# Fitting a nanobody to a CAT RNA binding domain

Exposed backbone, greasy side chains and charged groups sit close together at this site, and each poses a different problem. Covering a hydrophobic patch is usually favorable, but covering a polar group takes away its water, so a binder has to offer something in return.

The target is a CAT RNA binding domain-containing protein from Corynebacterium, and the binder is a 113-residue nanobody. All structures and binding effects described here come from a prediction model, not from laboratory measurements.

Target sequence: MKIVRVLNNNVVLATRDDGGEVVLTGWGLGFGKKAGQPVDKSKVKQVFVPEHGRNVDNMGSLLASLDLDYVDLATNLVDGVAGALIPHPESATVIALADHIQMSIKGRA

Starting nanobody: QVQLVESGGGLVQPGRSLRLSCAASGYNFGNFTLAWYRQAPGKQRELVASIIPLFSDDYADSVKGRFTISRDNGKNTVYLQMNSLKPEDTAVYYCNVRGSDYWGQGTQVTVSS

Folding the sequences together gives this model.
């Protein structure tokens, strides 16, 4: 899996062997990296696959604007609720919740 | 709240097998990197195996070919199949989500004749 674009130190766009694009997160995953280089898989924390027909660049840009702690929190909250109601939440749902949480806390400061 | 519960440890003779399980609640494993660690008395906690979505699995050299990490996303569970166990594998085994501070209680594996 190769880097398409480094969005920040912790978020990269990458290309799978089949040509599909994903967003990868992890502490230091993008630090010192450039497009075309292989992903350091030892640093990969989460893998986000875009829903069919979704723009991976928009998903990546939104993730890059988020503190990964809020992404972790949102994943935990969705799993807690979705485990009772919806067994497999989409990446867009997790990202939207993380953005909402971050805006609620950060936007009020 | 994330809860991780390891199970499947025990006392076994060398050459035998054990299968460890780690069940999570309040957490969707599906897109996270998961790992098994172990800590023997008087030693630092060490990485044993990791399962990374869409990547090949990684193993410590000391367990490669004997241990297999796997996951069941439907059950939100990660497993460690440990074959050909040796006394050196004696430790408390922990599962962990990469980059998190959440740790379970661990499960004791003792390999002794």

Numbering runs sequentially along each chain, not by an antibody scheme. Initially, the nanobody's CDR1 loop lies against the target's K45–V47 strand and the helix carrying D72, T75, N76 and D79. CDR2 covers a hydrophobic patch beside target K41, while R98 in CDR3 hydrogen-bonds to nearby target backbone. A script chooses the mutations and applies them to the best design so far, called the template.

## 1. G26R

The change is G26R, and the predicted hold on the target is neither tighter nor looser. This CDR1 glycine has no steady contact, and arginine only grazes target N76 and D79, apparently gaining little from the nearby negative charge. The template stays.

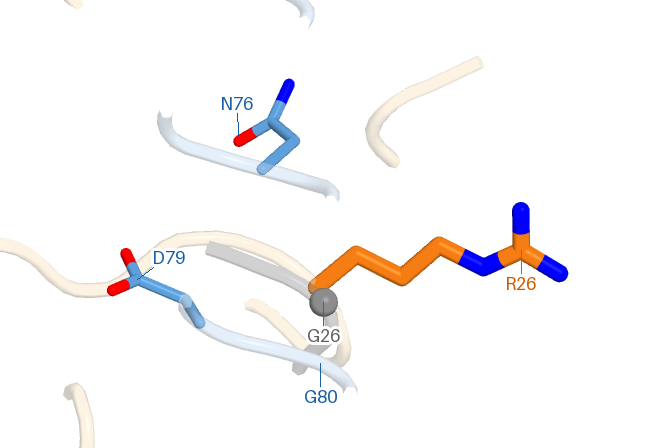
G26R near target N76, D79 and G80, with the old side chain gray, the new one orange and target residues blue. Here and below, any dashes link polar atoms that lie close in one sampled model; the text goes by what most predictions agree on, which may be fewer bonds.

## 2. N31A+S56G

Following N31A+S56G, the nanobody is predicted to bind far more weakly. In the template, N31 hydrogen-bonds to target Q46 and pairs backbones with V47, while S56 in CDR2 hydrogen-bonds to target K41. Both polar side chains disappear, and the model cannot place the mutant reliably. Either loss could be responsible.

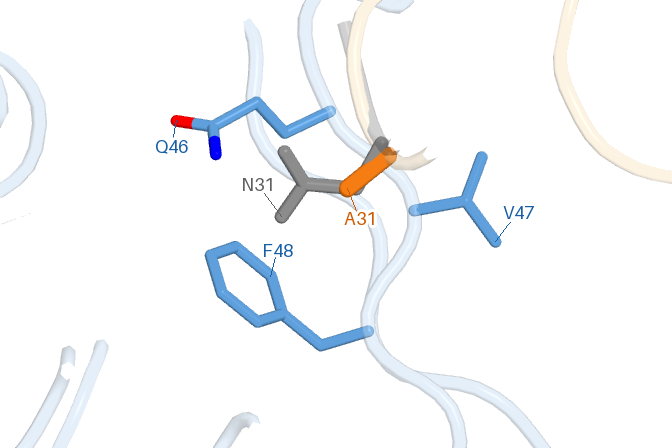
N31A beside target Q46, V47 and F48.

## 3. N31G+F32Y

Per the model, N31G+F32Y probably does not alter affinity. G31 keeps the backbone bond to target V47 but loses Q46. Y32 still rests against the target strand, and adds hydrogen bonds to D72 and T75 on the helix. A gain may be offsetting a loss, and neither mutation is kept.

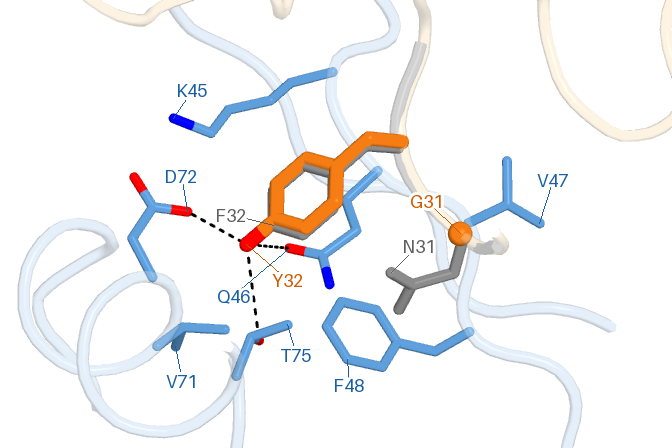
N31G+F32Y with target K45, Q46, V47, D72 and T75.

## 4. S100T

The thing to know about S100T is that it leaves the predicted interaction about where it was. This CDR3 serine has no lasting contact, and threonine, one methyl group larger, just brushes target D72. The starting design remains the template.

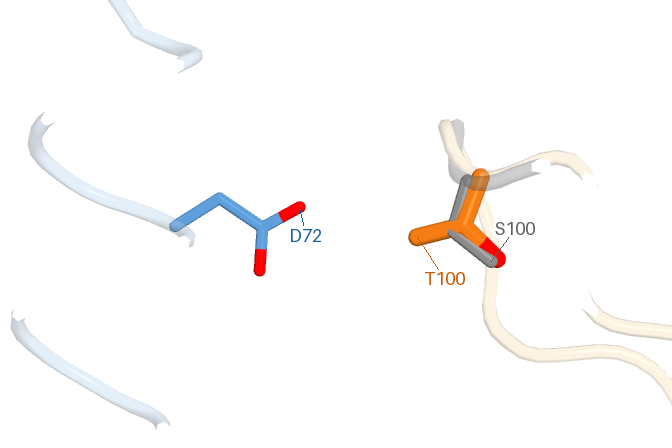
S100T near target D72.

## 5. N31L

With N31L, predicted binding suffers badly, and no reliable binding arrangement emerges. Leucine is close to asparagine in size, but its side chain cannot hydrogen-bond to target Q46. Glycine also lacks that bond and is tolerated alongside F32Y in mutant 3, so the trouble may include fitting a branched, greasy group against the strand.

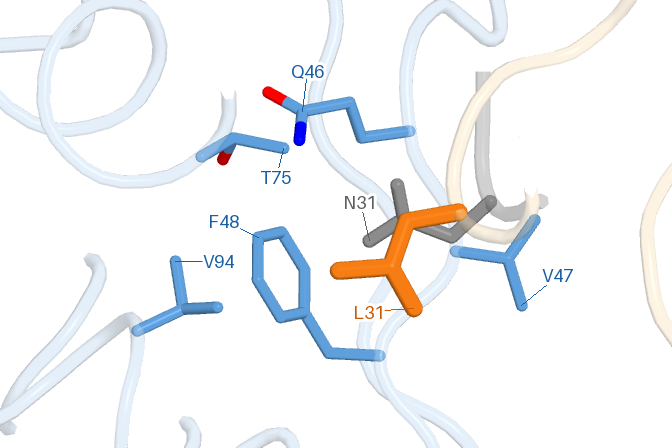
N31L among target Q46, V47, F48, T75 and V94.

## 6. F32S

The F32S mutant is predicted to bind more tightly than the template, and replaces it. Phenylalanine lies against target K45, Q46, D72 and T75, whereas serine hardly reaches K45 and Q46.

The gains appear elsewhere in CDR1. The G26 backbone now hydrogen-bonds to target N76 and D79, and binder Y27 settles against target D72. Removing the ring plausibly lets the loop sit better on the helix.

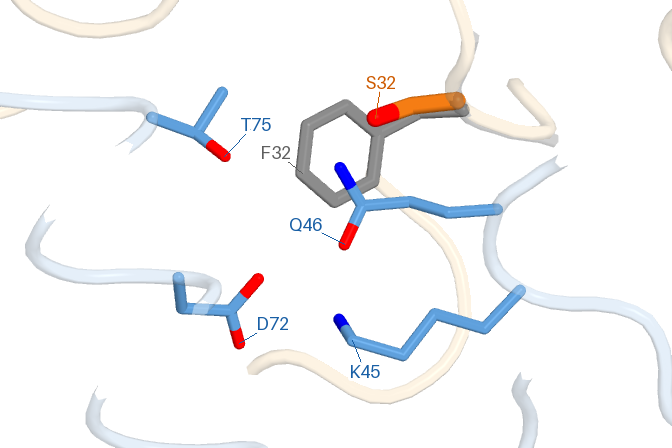
F32S with target K45, Q46, D72 and T75.

## 7. S100T

The change is S100T again, and this time the modelled hold is tighter. Serine and threonine both make only glancing contact with target K45 and D72, so the contacts do not explain the gain. Still, a mutation that is neutral in one background can count in another. The template now carries F32S+S100T.

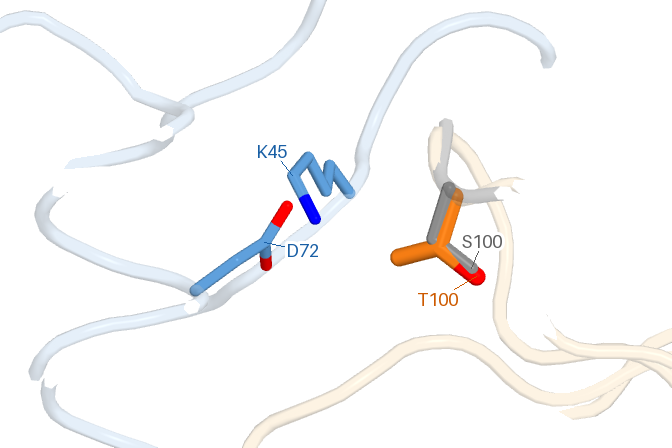
S100T near target K45 and D72.

## 8. N28K

Following N28K, the nanobody is expected to bind about as strongly as before. N28 in CDR1 hydrogen-bonds to the backbone of target P87 and touches P89. Lysine keeps the P89 contact and trades the P87 bond for a salt bridge with target D79 and a bond to the G83 backbone. The exchange appears even, and N28 stays.

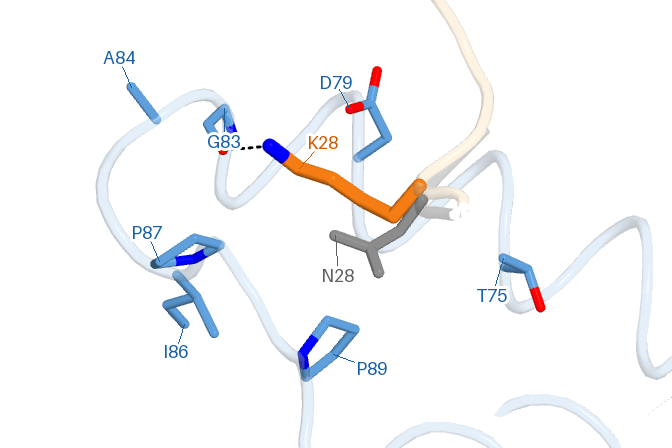
N28K with target D79, G83, P87 and P89.

## 9. G26V+S32Y

Per the model, G26V+S32Y probably lowers affinity sharply. Y32 hydrogen-bonds to target Q46 and D72, but V26 loses glycine's backbone bonds to target N76 and D79. Binder Y27 also leaves target D72 and meets V78 and P89. Valine branches close to the backbone and may distort the loop, though this pair alone cannot assign blame.

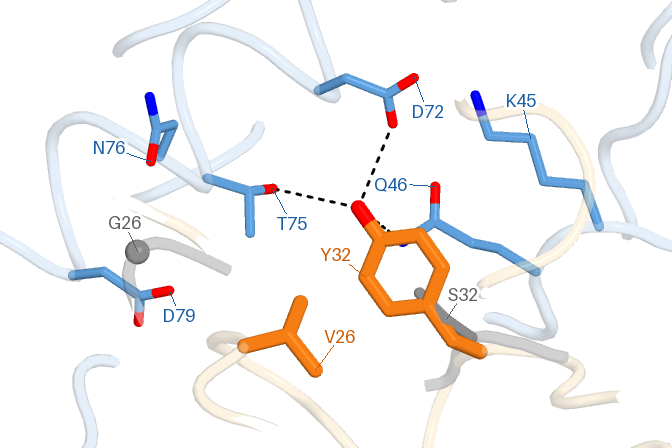
G26V+S32Y with target Q46, D72, T75, N76 and D79.

## 10. G26R

The thing to know about G26R on this template is that the computed interaction hardly changes. Arginine makes the same backbone bonds to target N76 and D79 as glycine, so those bonds do not require a tiny residue. Its side chain adds no steady contact, and the template keeps G26.

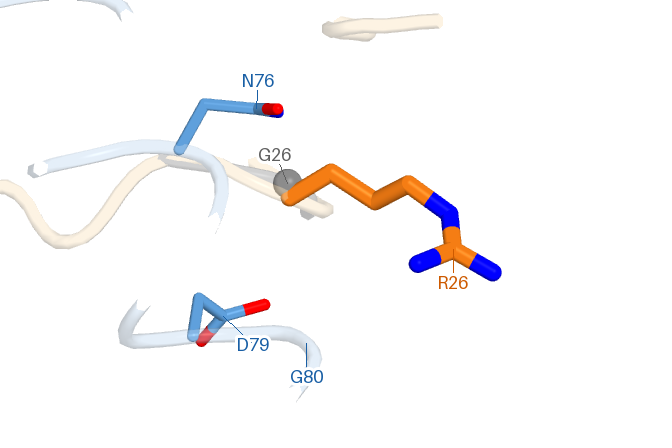
G26R beside target N76, D79 and G80.

## 11. I52R

As for I52R, predicted binding suffers greatly, with no dependable placement of the nanobody. I52 in CDR2 nestles against target K41 and V44. Arginine puts a long, positively charged side chain next to that lysine, so repulsion and lost hydrophobic packing are both plausible causes.

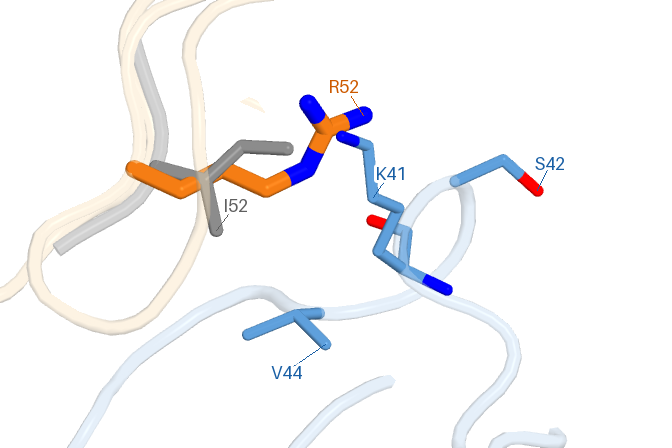
I52R laid onto the template's pose, near target K41, S42 and V44.

## 12. S32V+T100R

The S32V+T100R mutant is predicted to bind far more loosely than the template. V32 leans on target Q46, and R100 forms a salt bridge with target D72. However, two backbone hydrogen bonds vanish: binder G26 to target N76, and binder G99 to target W27. The new contacts may come at the price of displacing both loops.

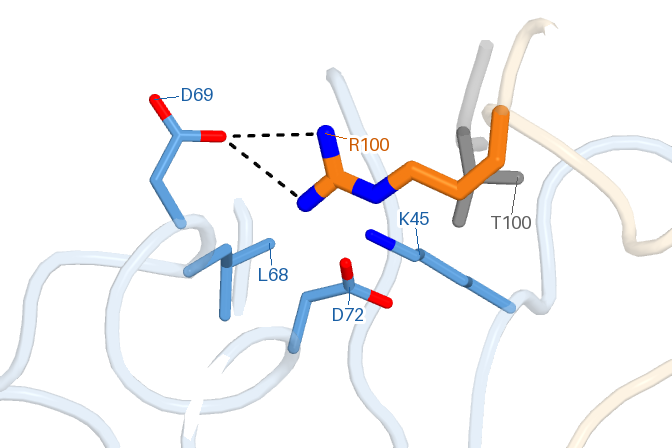
T100R with target K45, L68, D69 and D72.

## 13. P53Y

The change is P53Y, and the predicted hold is looser. Tyrosine touches target V47 just as proline does, but its CDR2 neighbors lose out: L54 leaves target V47, and F55 leaves target L24 and V39. Proline's compact, rigid ring probably helps aim them at the hydrophobic patch.

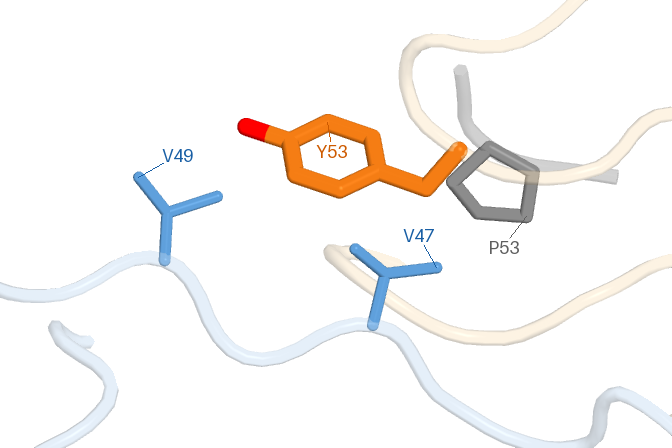
P53Y beside target V47 and V49.

## 14. N28F

Following N28F, modelled binding is about as strong as before. Phenylalanine gives up the bond to target P87, stays against P89 and forms a backbone-to-backbone bond with T75. Amide, charged and aromatic side chains all fare similarly here, suggesting a permissive position. The template is unchanged.

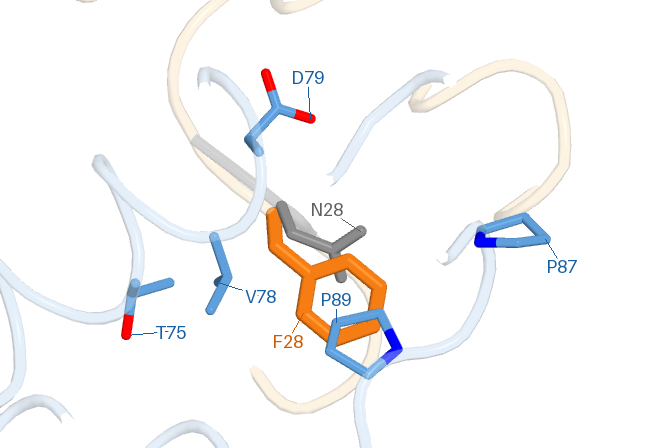
N28F with target T75, D79, P87 and P89.

## 15. G26I+P53G

Per the model, G26I+P53G probably causes a large drop in affinity, and no trustworthy complex forms. In the template, G26 bonds to target N76 and D79, and P53 rests on target V47. Isoleucine branches near the backbone as valine does, while glycine removes proline's rigidity. Either or both could unsettle the interface.

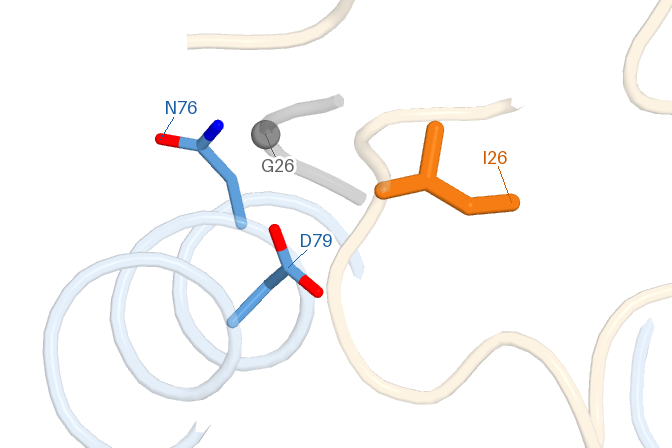
G26I laid onto the template's pose, near target N76 and D79.

## 16. S32T

The thing to know about S32T is that it leaves the predicted interaction alone. Threonine sits more firmly against target Q46 than serine does, and binder T33 gains a hydrogen bond to the target K45 backbone. These adjustments seem too modest to matter, and the template keeps S32.

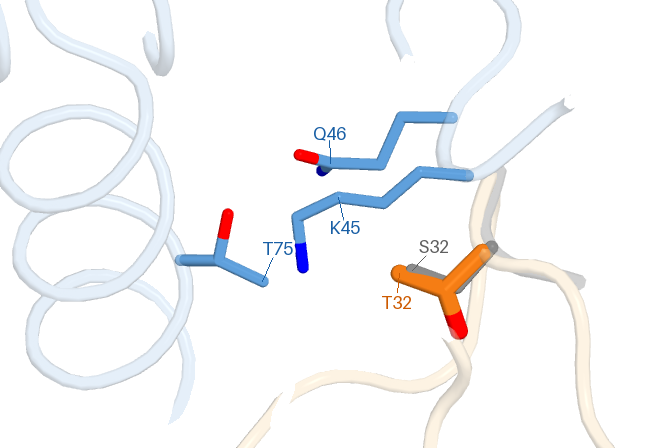
S32T with target K45, Q46 and T75.

## 17. Y27L+S56K

With Y27L+S56K, computed binding suffers heavily. L27 retains a backbone bond to target D79, but loses tyrosine's hydrogen bond to D72 and its packing against the helix. K56 keeps only its backbone bond to target K41 and brings like charges together. Binder N31 also loses its bond to target Q46. With both loops disturbed, the cost cannot be pinned on one mutation.

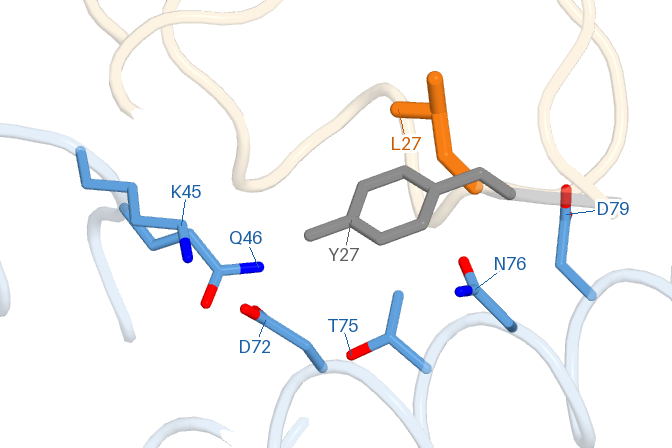
Y27L with target D72, T75, N76 and D79.

## 18. G26R+S32Y

The G26R+S32Y mutant is predicted to bind more tightly and becomes the template. Where serine scarcely reaches the target, Y32 lies against K45, Q46 and D72 and hydrogen-bonds to the latter two, bridging strand and helix. R26 gives up the backbone bonds to target N76 and D79 and only skims the helix. Binder Y27 now bonds to the backbone of target D72, and binder G99 gains a backbone bond to target K45.

Two earlier mutants of the same template help interpret this. G26R alone is neutral, so tyrosine helps when arginine is present. G26V+S32Y is far worse, so the residue at 26 matters despite its light contact, perhaps through loop shape.

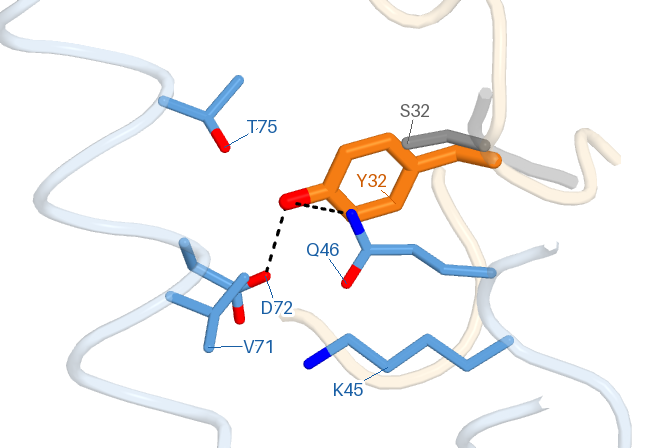
S32Y with target K45, Q46, V71, D72 and T75.

## 19. S56D

The change is S56D, and the expected hold is neither tighter nor looser. Serine hydrogen-bonds to target K41 through both backbone and side chain, while aspartate makes only faint contact and no salt bridge. General attraction between opposite charges may make up for the lost bonds. S56 stays.

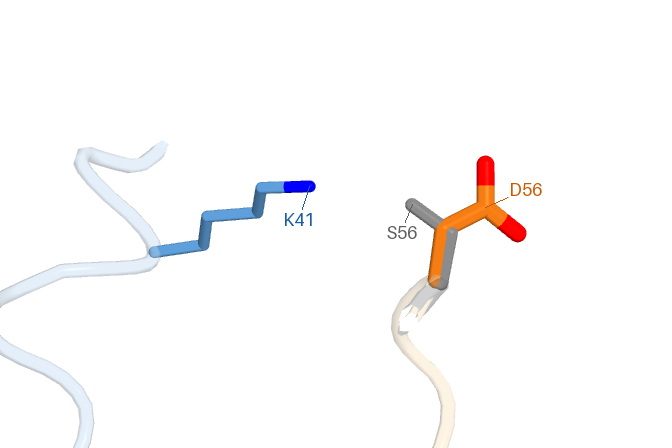
S56D beside target K41.

## What this target wants

The best design is mutant 18, which carries G26R+F32Y+S100T relative to the start. It is predicted to bind far better than the starting nanobody, with a confidently modelled interface.

Final sequence: QVQLVESGGGLVQPGRSLRLSCAASRYNFGNYTLAWYRQAPGKQRELVASIIPLFSDDYADSVKGRFTISRDNGKNTVYLQMNSLKPEDTAVYYCNVRGTDYWGQGTQVTVSS

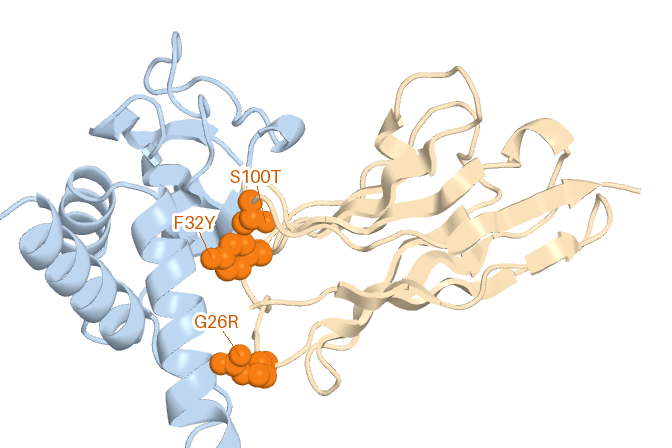
The final complex, with the target pale blue, the binder pale orange and the G26R, F32Y and S100T side chains as orange spheres.

Along the target's strand, the predictions favor backbone pairing, with binder N31 and T33 meeting target V47 and K45. Asparagine suits position 31, where it also bonds to target Q46. Toward the helix, they favor tyrosines that both pack and hydrogen-bond: binder Y27, and Y32 when accompanied by R26. Binder position 28 accepts varied chemistry.

In CDR2, the favored arrangement is a hydrophobic run of I52, P53, L54 and F55 over target L24, V39, V44 and V47, with serine or aspartate at binder position 56 facing target K41. In CDR3, R98 bonds to target backbone and G99 reaches target W27 and K45. Threonine is preferred at binder position 100, for reasons the contacts leave open.

The predictions argue against leucine at binder position 31, arginine at 52 and tyrosine at 53. Valine or isoleucine at 26, leucine at 27, lysine at 56 and arginine at 100 are also suspect, though they appear only in double mutants. Overall, they favor side chains that let neighboring residues stay seated on the target, since even a new salt bridge can accompany much weaker predicted binding.